Q: The target is a YodL-like protein, with this sequence: MQRIFIDNHDRILYYSNPAGYIAGKEAVVDTMFQTQELERFLQKQSLSIRWEDGVYDRLLLGQRGGRFDPEAPPLKSCRVWQLTRDSPINMRFIPYEALLERFGQPDRKHYETVYDGLVGTNDPEEIYTLFRDPVPGYDGRPIGISDVLELYDADGSEFYYCDRVGFRQIEFAPQQKMDMGL

The starting minibinder is: RKFTAEEEAKFDSFEQRLEFLHERLKAAKNSGKNNGSEIKEILKELREAIKEFLKFLREIEKKQ

In silico complex, binder last:
């Protein structure tokens, strides 16, 4: 039974609690978790230790660096959508502008969910980075161009098309066309 | 052996309390509303629970 380990997202887990994270050759760890056991573990990993207050709170809210802000918006759930085997072959791995020119707006009927869960951040760039590596519960191709990230809660969803550079917010779920009344 | 029956029961109690609080936090985060005050309260309870758990672990370690 492994009580202390570093997960696939560079988080330091201490008895199933997110105690800290890895930043380069440093372990940034919440001062609350300062124990001999954790210190010995991190030294065996050849990591220097930086003790900071508020790290636990930030990790639980999906914030790594910076000041803890309990008034920040709550974390949303994340779905990853990928084109199905039945989708047109030439839809894959194209930039958003090429998709629009050749096929129109991204259409949910061509997609399936390959992940649905909490990822510890609302930032699409951080989410994309996480899913470049294996993640438990992820049942798809490594994330890439043409994939769609969904960030959702009880009030609704935001969808982001993974473009060649960055992300494009798209409507994806609704059938509603834009009102031509401008 | 390593833990007495009483110590194992305390360990399980701490784990159950932490699991309960984590589920409350997950539910609050998934509500989709700006509920920073509820999340702040849950985080405070989690910190208190963790501090008690770590104190318990240190007490067991001292008996080594």
């Amino acid at each position: 039974m492994q009580r202390i380990f570093i997960d696939n997202h560079d988080r330091i887990l201490y008895y199933s609690n997110p105690a800290g994270y890895i930043a380069g050759k440093e372990a940034v760890v919440d001062t609350m978790f300062q124990t001999q056991e954790l210190e010995r573990f991190l030294q065996k990993q050849s990591l220097s230790i930086r003790w900071e207050d508020g790290v636990y709170d930030r990790l639980l809210l999906g914030q790594r660096g910076g000041r803890f802000d309990p008034e920040a918006p709550p974390l949303k759930s994340c779905r990853v959508w990928q084109l199905t085997r039945d989708s047109p072959i030439n839809m894959r791995f194209i930039p958003y502008e090429a998709l629009l020119e050749r096929f129109g707006q991204p259409d949910r009927k061509h997609y399936e969910t390959v992940y649905d869960g909490l990822v510890g951040t609302n930032d699409p760039e951080e989410i994309y980075t996480l899913f470049r590596d294996p993640v438990p519960g992820y049942d798809g191709r490594p994330i890439g161009i043409s994939d769609v990230l969904e960030l959702y809660d009880a009030d609704g969803s935001e969808f982001y098309y993974c473009d060649r550079v960055g992300f494009r917010q798209i409507e994806f779920a609704p059938q509603q066309k834009m009102d031509m009344g401008l | 052996r390593k833990f007495t029956a009483e110590e194992e029961a305390k360990f399980d109690s701490f784990e159950q309390r932490l699991e309960f609080l984590h589920e409350r936090l997950k539910a609050a985060k998934n509500s989709g509303k700006n509920n920073g005050s509820e999340i702040k309260e849950i985080l405070k309870e989690l910190r208190e629970a963790i501090k008690e758990f770590l104190k318990f672990l240190r007490e067991i370690e001292k008996k080594q």

A: All structures and outcomes here are computed predictions rather than measurements, and real binding may differ.

Q: The first design changes two binder leucines to alanine. Leu43 rests on the target's Leu60, Leu61 and Phe68, and Leu54 on its Tyr14, Met32 and Phe33. Might Leu43Ala/Leu54Ala be expected to bind more poorly?

A: Yes, poorer binding is expected, and no reliable bound arrangement emerges. Alanine is probably too short to cover these hydrophobic patches, though the two changes cannot be judged separately. The starting binder remains the template, the best design so far, on which the next is built.

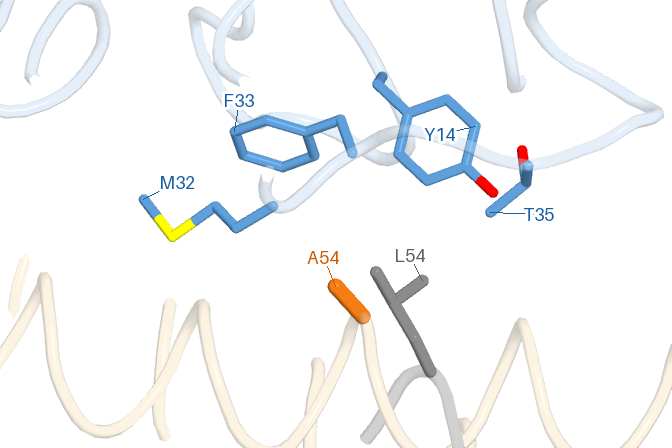
The binder's Leu54Ala beside target Tyr14, Met32, Phe33 and Thr35, with the old side chain gray, the new one orange and target residues blue. Each close-up shows one of several predicted models, with close polar atoms joined by dashes; the text follows the consensus of the predictions, so the two can differ.

Q: In the binder's first helix, His22 grazes target Asn17, Tyr56 and Leu60, while Asn34 in its loop brushes target Glu71. Is His22Pro/Asn34Leu predicted to bind more strongly?

A: No, it appears comparable, so the template stays. Pro22 only skims target Leu60, and Leu34 has no lasting partner. The binder shifts, and its Lys29 and Arg58 lose their hydrogen bonds to the target backbone. The contacts do not explain why this costs so little.

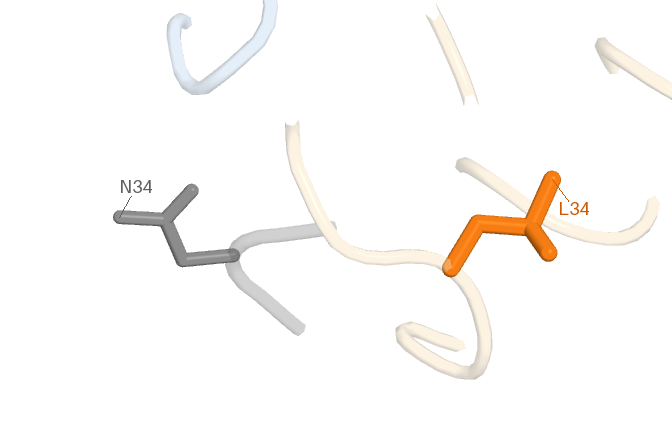
The binder's Asn34Leu, with the old binder laid onto the new pose and no target residue close enough to draw.

Q: The binder's Lys40 lies against target Pro70, and its Ile50 nestles among target Asn17, Met32, Phe33 and Tyr56. Does Lys40Arg/Ile50Tyr disrupt the association?

A: Yes, association is predicted to suffer, and both changes are dropped. The binder can no longer be placed with confidence. Tyrosine may be too bulky for the space isoleucine fills, although the arginine could contribute.

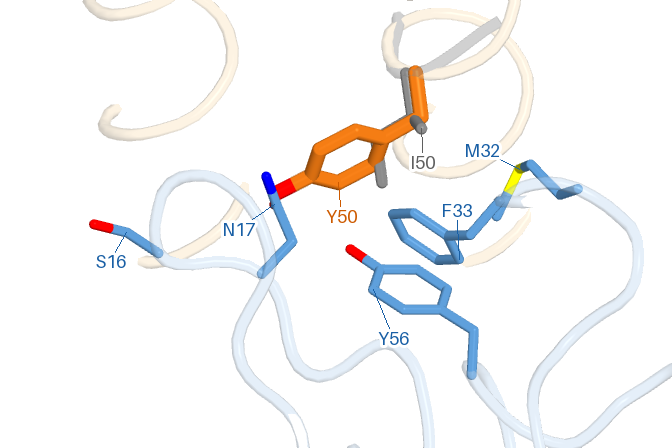
The binder's Ile50Tyr, laid onto the earlier pose, with target Ser16, Asn17, Met32, Phe33 and Tyr56.

Q: The binder's His22 makes only light contact with target Asn17, Tyr56 and Leu60, as its Gly36 does with target Pro70. Might His22Lys/Gly36Ala be expected to bind more poorly?

A: No; it is predicted to bind better and becomes the template. Lys22 hydrogen-bonds to target Asn17 and the backbone of Ser16, and Ala36 settles against target Pro70 and Glu71, while binder Leu46 leaves target Tyr56. Lysine's reach probably suits these polar groups, and alanine may also steady the second helix.

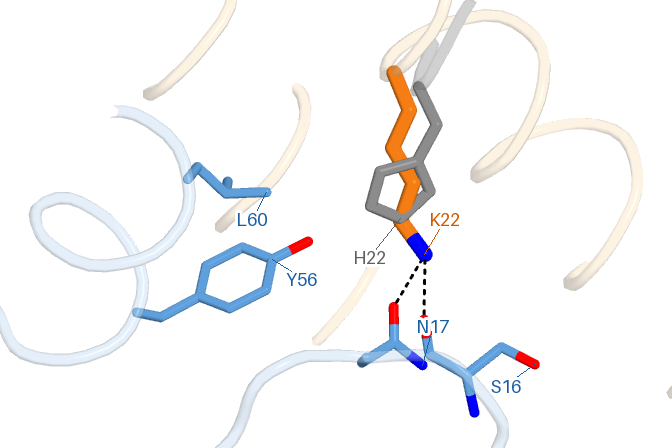
The binder's His22Lys with target Ser16, Asn17, Tyr56 and Leu60.

Q: In the binder's second helix, Ile39 brushes target Leu61 and Pro70, and Glu61 forms a salt bridge with target Arg40. Is Ile39Thr/Glu61Leu predicted to bind more strongly?

A: No, the prediction is weaker binding, and the template stands. The binder moves, with its Thr39 just reaching target Leu61 and its new Leu61 just reaching target Glu37. Losing the charge pair is a plausible cause, but threonine also offers less hydrophobic surface than isoleucine.

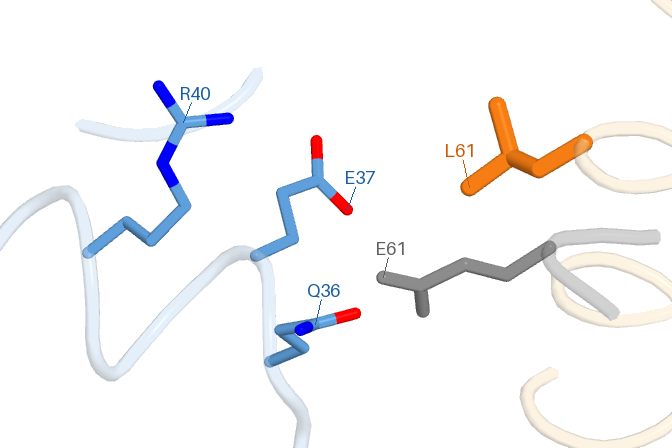
The binder's Glu61Leu with target Gln36, Glu37 and Arg40.

Q: Phe11, in the binder's first helix, leans on target Met1 and Tyr15. Does Phe11Lys disrupt the association?

A: No, association is predicted to be promoted, and Lys11 joins the template. It keeps the contact with target Tyr15, and as the binder repositions, its Phe3 meets target Arg3 and Tyr15 and its Leu46 meets target Leu60. Lysine's carbon chain can still lie along an aromatic ring, and the benefit may come mostly from the added packing elsewhere.

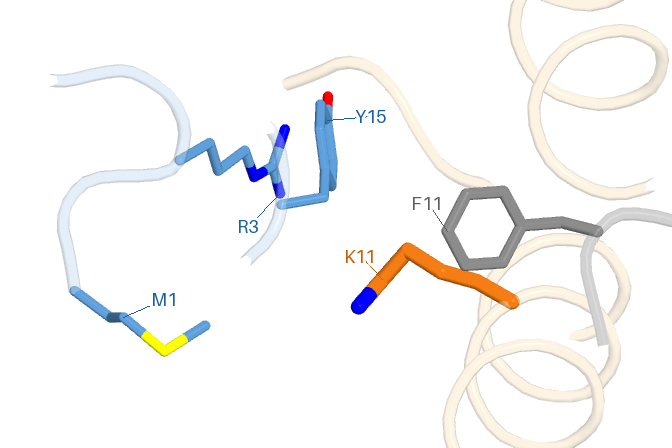
The binder's Phe11Lys with target Met1, Arg3 and Tyr15.

Q: Gly32 in the binder's loop has no regular partner on the target, while its Leu57 sits against target Tyr14 and Tyr15. Might Gly32Ile/Leu57Val be expected to bind more poorly?

A: Yes, poorer binding is expected, so neither change is kept. Ile32 finds no partner either, and Val57 only grazes target Tyr14 and Thr35. Valine seems too short to pack well here, and replacing a flexible glycine might also strain the loop.

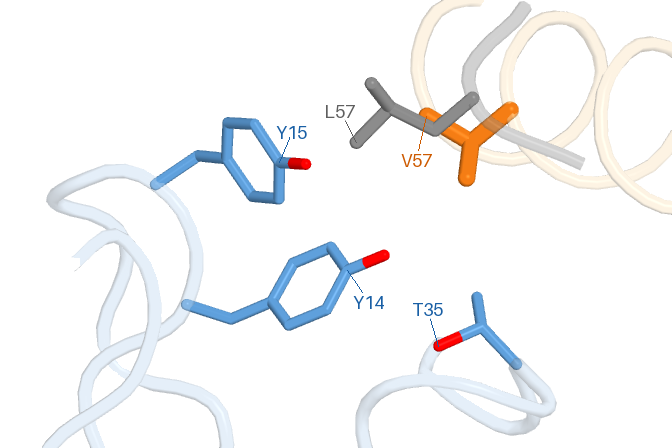
The binder's Leu57Val with target Tyr14, Tyr15 and Thr35.

Q: The binder's Glu15 lightly contacts target Tyr15, and its Leu43 covers target Leu60, Leu61 and Phe68. Is Glu15Leu/Leu43Ala predicted to bind more strongly?

A: No, it is predicted to bind more weakly and is set aside. Leu15 does settle on target Tyr15, but the binder's Phe3 and Lys11 lose that ring, and Phe3 also leaves target Arg3. Ala43 retains only a faint contact with target Leu60. One new contact apparently cannot repay the loss of packing at two sites.

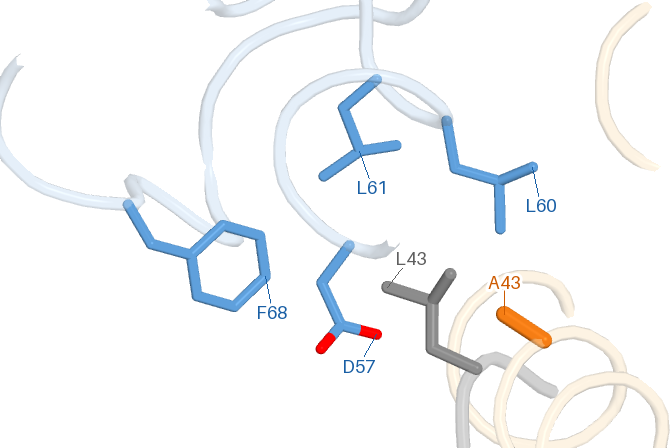
The binder's Leu43Ala with target Asp57, Leu60, Leu61 and Phe68.

Q: Phe3, near the binder's amino terminus, rests on target Arg3 and Tyr15, and its Leu43 still covers target Leu60, Leu61 and Phe68. Does Phe3Ile/Leu43Ile disrupt the association?

A: Yes, severe disruption is predicted, and the template is unchanged. Ile43 keeps those partners and adds target Asp57, but Ile3 has no lasting contact. Binder Glu61 trades its hold on target Gln36 and Glu37 for a salt bridge with Arg40. The missing aromatic ring looks the likelier cause, though isoleucine's different branching at position 43 could matter too.

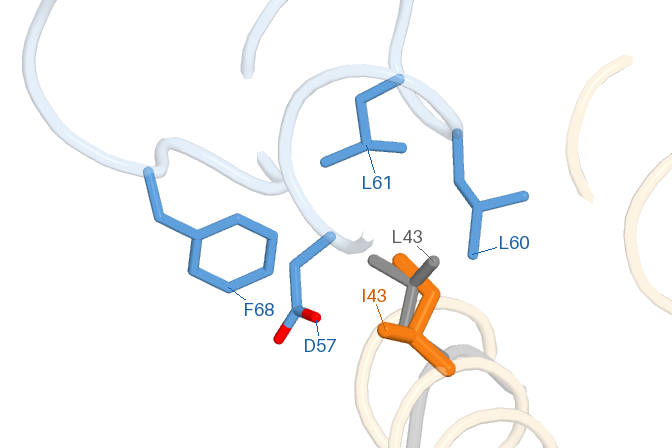
The binder's Leu43Ile with target Asp57, Leu60, Leu61 and Phe68.

Q: The binder's Phe53 and Leu57 both press on target Tyr15, with Leu57 also on target Tyr14. Might Phe53Leu/Leu57Lys be expected to bind more poorly?

A: Yes, far poorer binding is expected, and the design is discarded. Its placement is too uncertain to assign contacts. Removing a ring and adding a charge one helical turn away probably spoils the nonpolar surface facing these tyrosines.

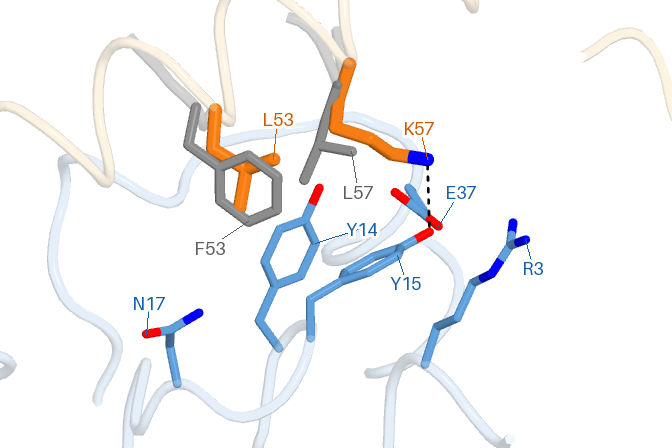
The binder's Phe53Leu/Leu57Lys with target Arg3, Tyr14, Tyr15, Asn17 and Glu37.

Q: Asn35, in the binder's loop, makes no consistent contact with the target. Is Asn35Ser predicted to bind more strongly?

A: No, it appears comparable and is not adopted. In a shifted pose, Ser35 hydrogen-bonds to the backbone of target Asp116 through both its backbone and its side chain. Such bonds may do little more than replace those made with water.

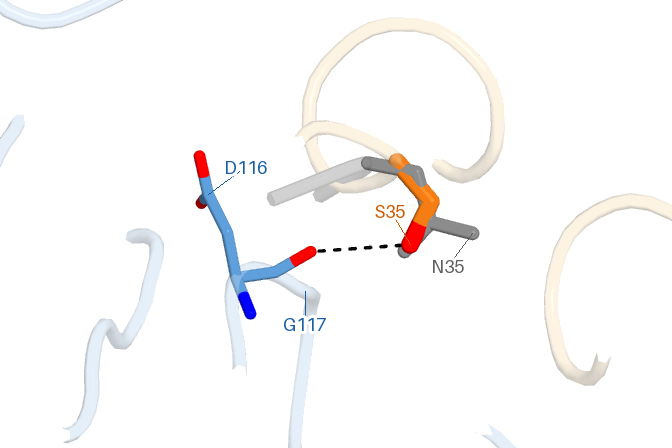
The binder's Asn35Ser with target Asp116 and Gly117, the old binder laid onto the new pose.

Q: The binder's Phe53 lies against target Tyr15. Does Phe53Arg disrupt the association?

A: Yes, predicted association is greatly weakened, so Phe53 stays. Arg53 hydrogen-bonds to the backbone of target Tyr15, but the binder shifts, its Phe3 and Lys11 come off that tyrosine, and Phe3 loses target Arg3. Gains elsewhere, including a salt bridge from binder Arg47 to target Asp30, do not compensate. The phenyl ring likely helps hold the whole cluster around target Tyr15 in place.

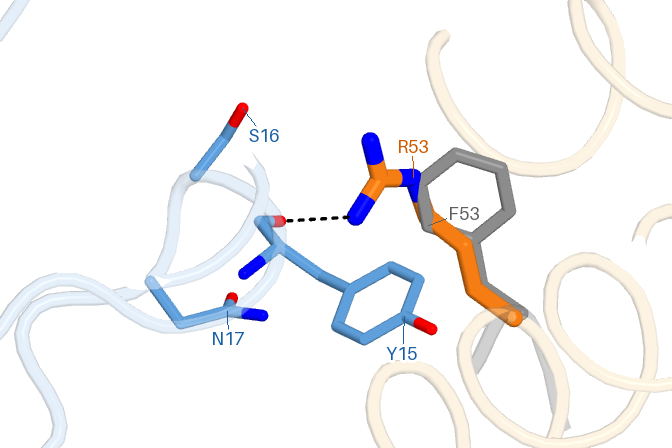
The binder's Phe53Arg with target Tyr15, Ser16 and Asn17, the old binder laid onto the new pose.

Q: The binder's Lys40 rests on target Pro70, and its Arg58 hydrogen-bonds to the backbone of target Met32 and Gln34. Might Lys40Phe/Arg58Gln be expected to bind more poorly?

A: Yes, much poorer binding is expected, and the template holds. The pose changes, with Phe40 on target Val135 and Gln58 merely brushing target Thr35. Binder Glu61 loses target Gln36, and binder Lys29 moves its hydrogen bond from the backbone of target Leu60 to that of Leu61. Glutamine may lack arginine's reach, or phenylalanine may draw the binder out of position.

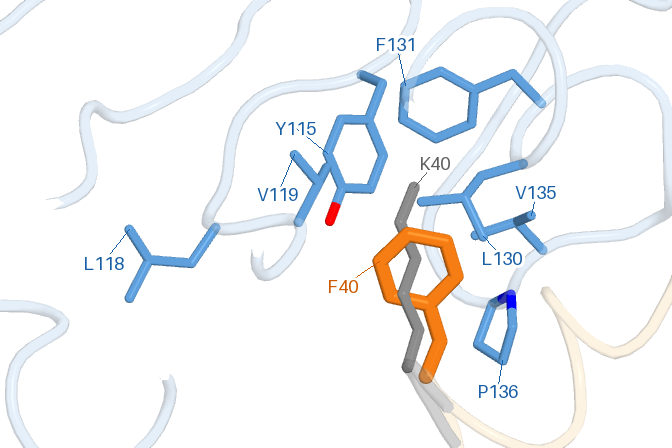
The binder's Lys40Phe with target Tyr115, Leu118, Val119, Leu130, Phe131, Val135 and Pro136, the old binder laid onto the new pose.

Q: The binder's Lys29 hydrogen-bonds to the backbone of target Leu60 and lies along target Leu61, while its Leu57 meets target Tyr14 and Tyr15. Is Lys29Met/Leu57Ile predicted to bind more strongly?

A: Yes, stronger binding is predicted, and both changes enter the template. Met29 gives up the hydrogen bond but stays on target Leu61, and Ile57 now sits against target Thr35. An uncharged chain may suit the target's leucine patch better, and isoleucine packs where the shorter valine only grazed. Either change could carry the gain.

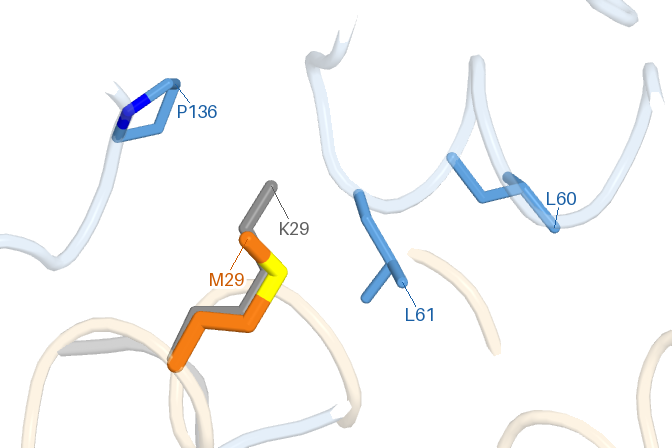
The binder's Lys29Met with target Leu60, Leu61 and Pro136, the old binder laid onto the new pose.

Q: The binder's Ala36 now just skims target Ser77. Does Ala36Gly disrupt the association?

A: No, predicted association is essentially unaffected, and Ala36 stays. The binder shifts, and Gly36 has no stable partner. The methyl group seems to add little in this template, which hints that Lys22 matters more in the earlier pair, although the pose has moved since.

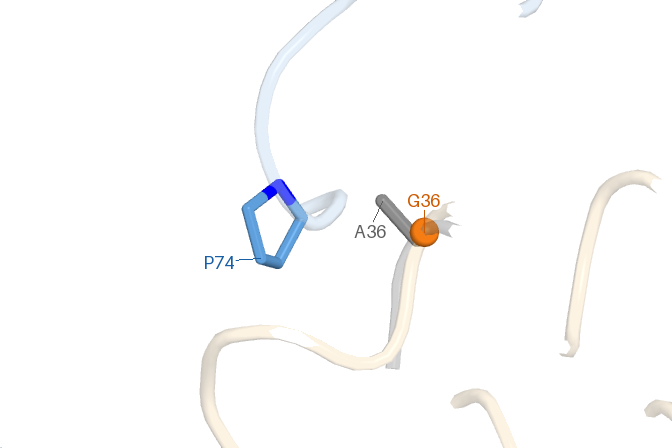
The binder's Ala36Gly with target Pro74, the old binder laid onto the new pose.

Q: The binder's Lys40 now makes only glancing contact with target Leu75 and Leu118. Might Lys40Ala be expected to bind more poorly?

A: No; predicted binding is similar, and the template keeps its lysine. Ala40 makes no persistent contact, suggesting that this position at the rim contributes little.

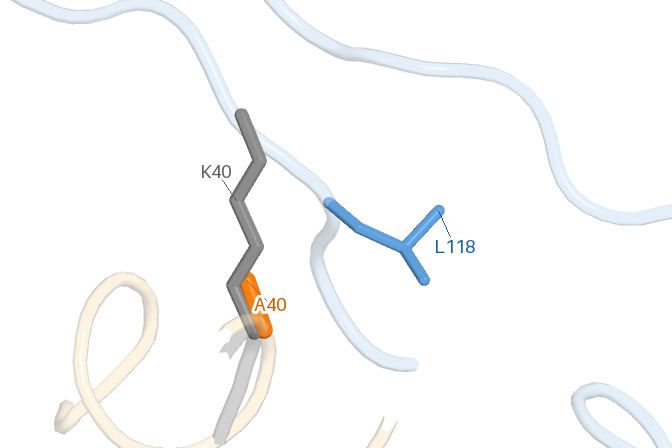
The binder's Lys40Ala with target Leu118, the old binder laid onto the new pose.

Q: In this template too, the binder's Asn35 lacks a regular target partner. Is Asn35Ser predicted to bind more strongly here?

A: No, it again appears comparable and is left out. This time Ser35 does not engage the target. The similar outcome with and without bonds to target Asp116 suggests that they are worth little.

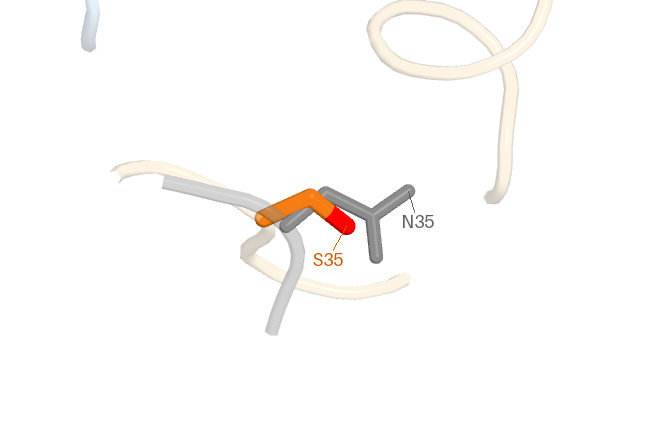
The binder's Asn35Ser, with the old binder laid onto the new pose and no target residue near enough to draw.

Q: Which design is best overall?

A: The one carrying Phe11Lys/His22Lys/Lys29Met/Gly36Ala/Leu57Ile, which is predicted to bind far better than the start, with a confidently modelled interface. Its sequence is: RKFTAEEEAKKDSFEQRLEFLKERLKAAMNSGKNNASEIKEILKELREAIKEFLKFIREIEKKQ

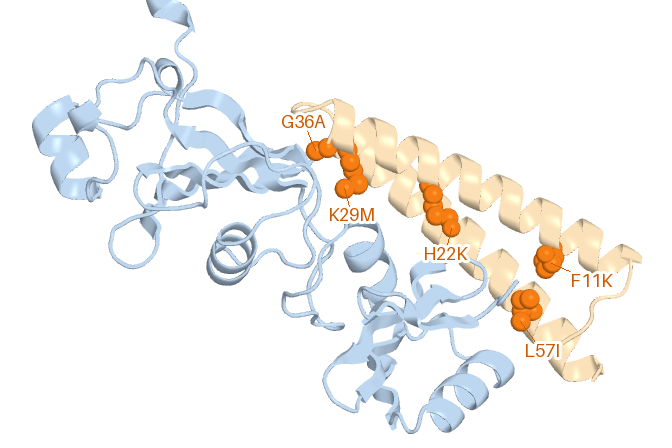
The whole final complex, with the target pale blue, the binder pale orange and side chains that differ from the start as orange spheres.

Q: What does this target want from a binder?

A: The predictions favor a hydrophobic face spanning three patches. Target Tyr15 takes the binder's aromatic Phe3 and Phe53, along with Lys11, which does better there than phenylalanine. Target Met32 and Phe33 take the binder's aliphatic Ile50 and Leu54, with Ile57 nearby on target Thr35. Target Leu60 and Leu61 take the binder's Leu25, Met29, Leu43 and Leu46.

Around that face, they favor long polar side chains on the binder: Lys22 reaching target Ser16 and Asn17, Arg47 pairing with target Asp57, and Arg58 and Glu61 bonding to the target backbone between Met32 and Glu37. Binder positions 34 to 36 seem tolerant, and position 40 accepts alanine.

The clearest thing to avoid is trading the binder's Phe53 ring for arginine. Designs that shorten its leucines at 43, 54 or 57, enlarge Ile50, or replace Phe3, Arg58 or Glu61 are also predicted to bind worse, though that evidence comes from paired changes. Overall, the predictions favor keeping the hydrophobic patches filled over gaining a hydrogen bond or salt bridge at their expense.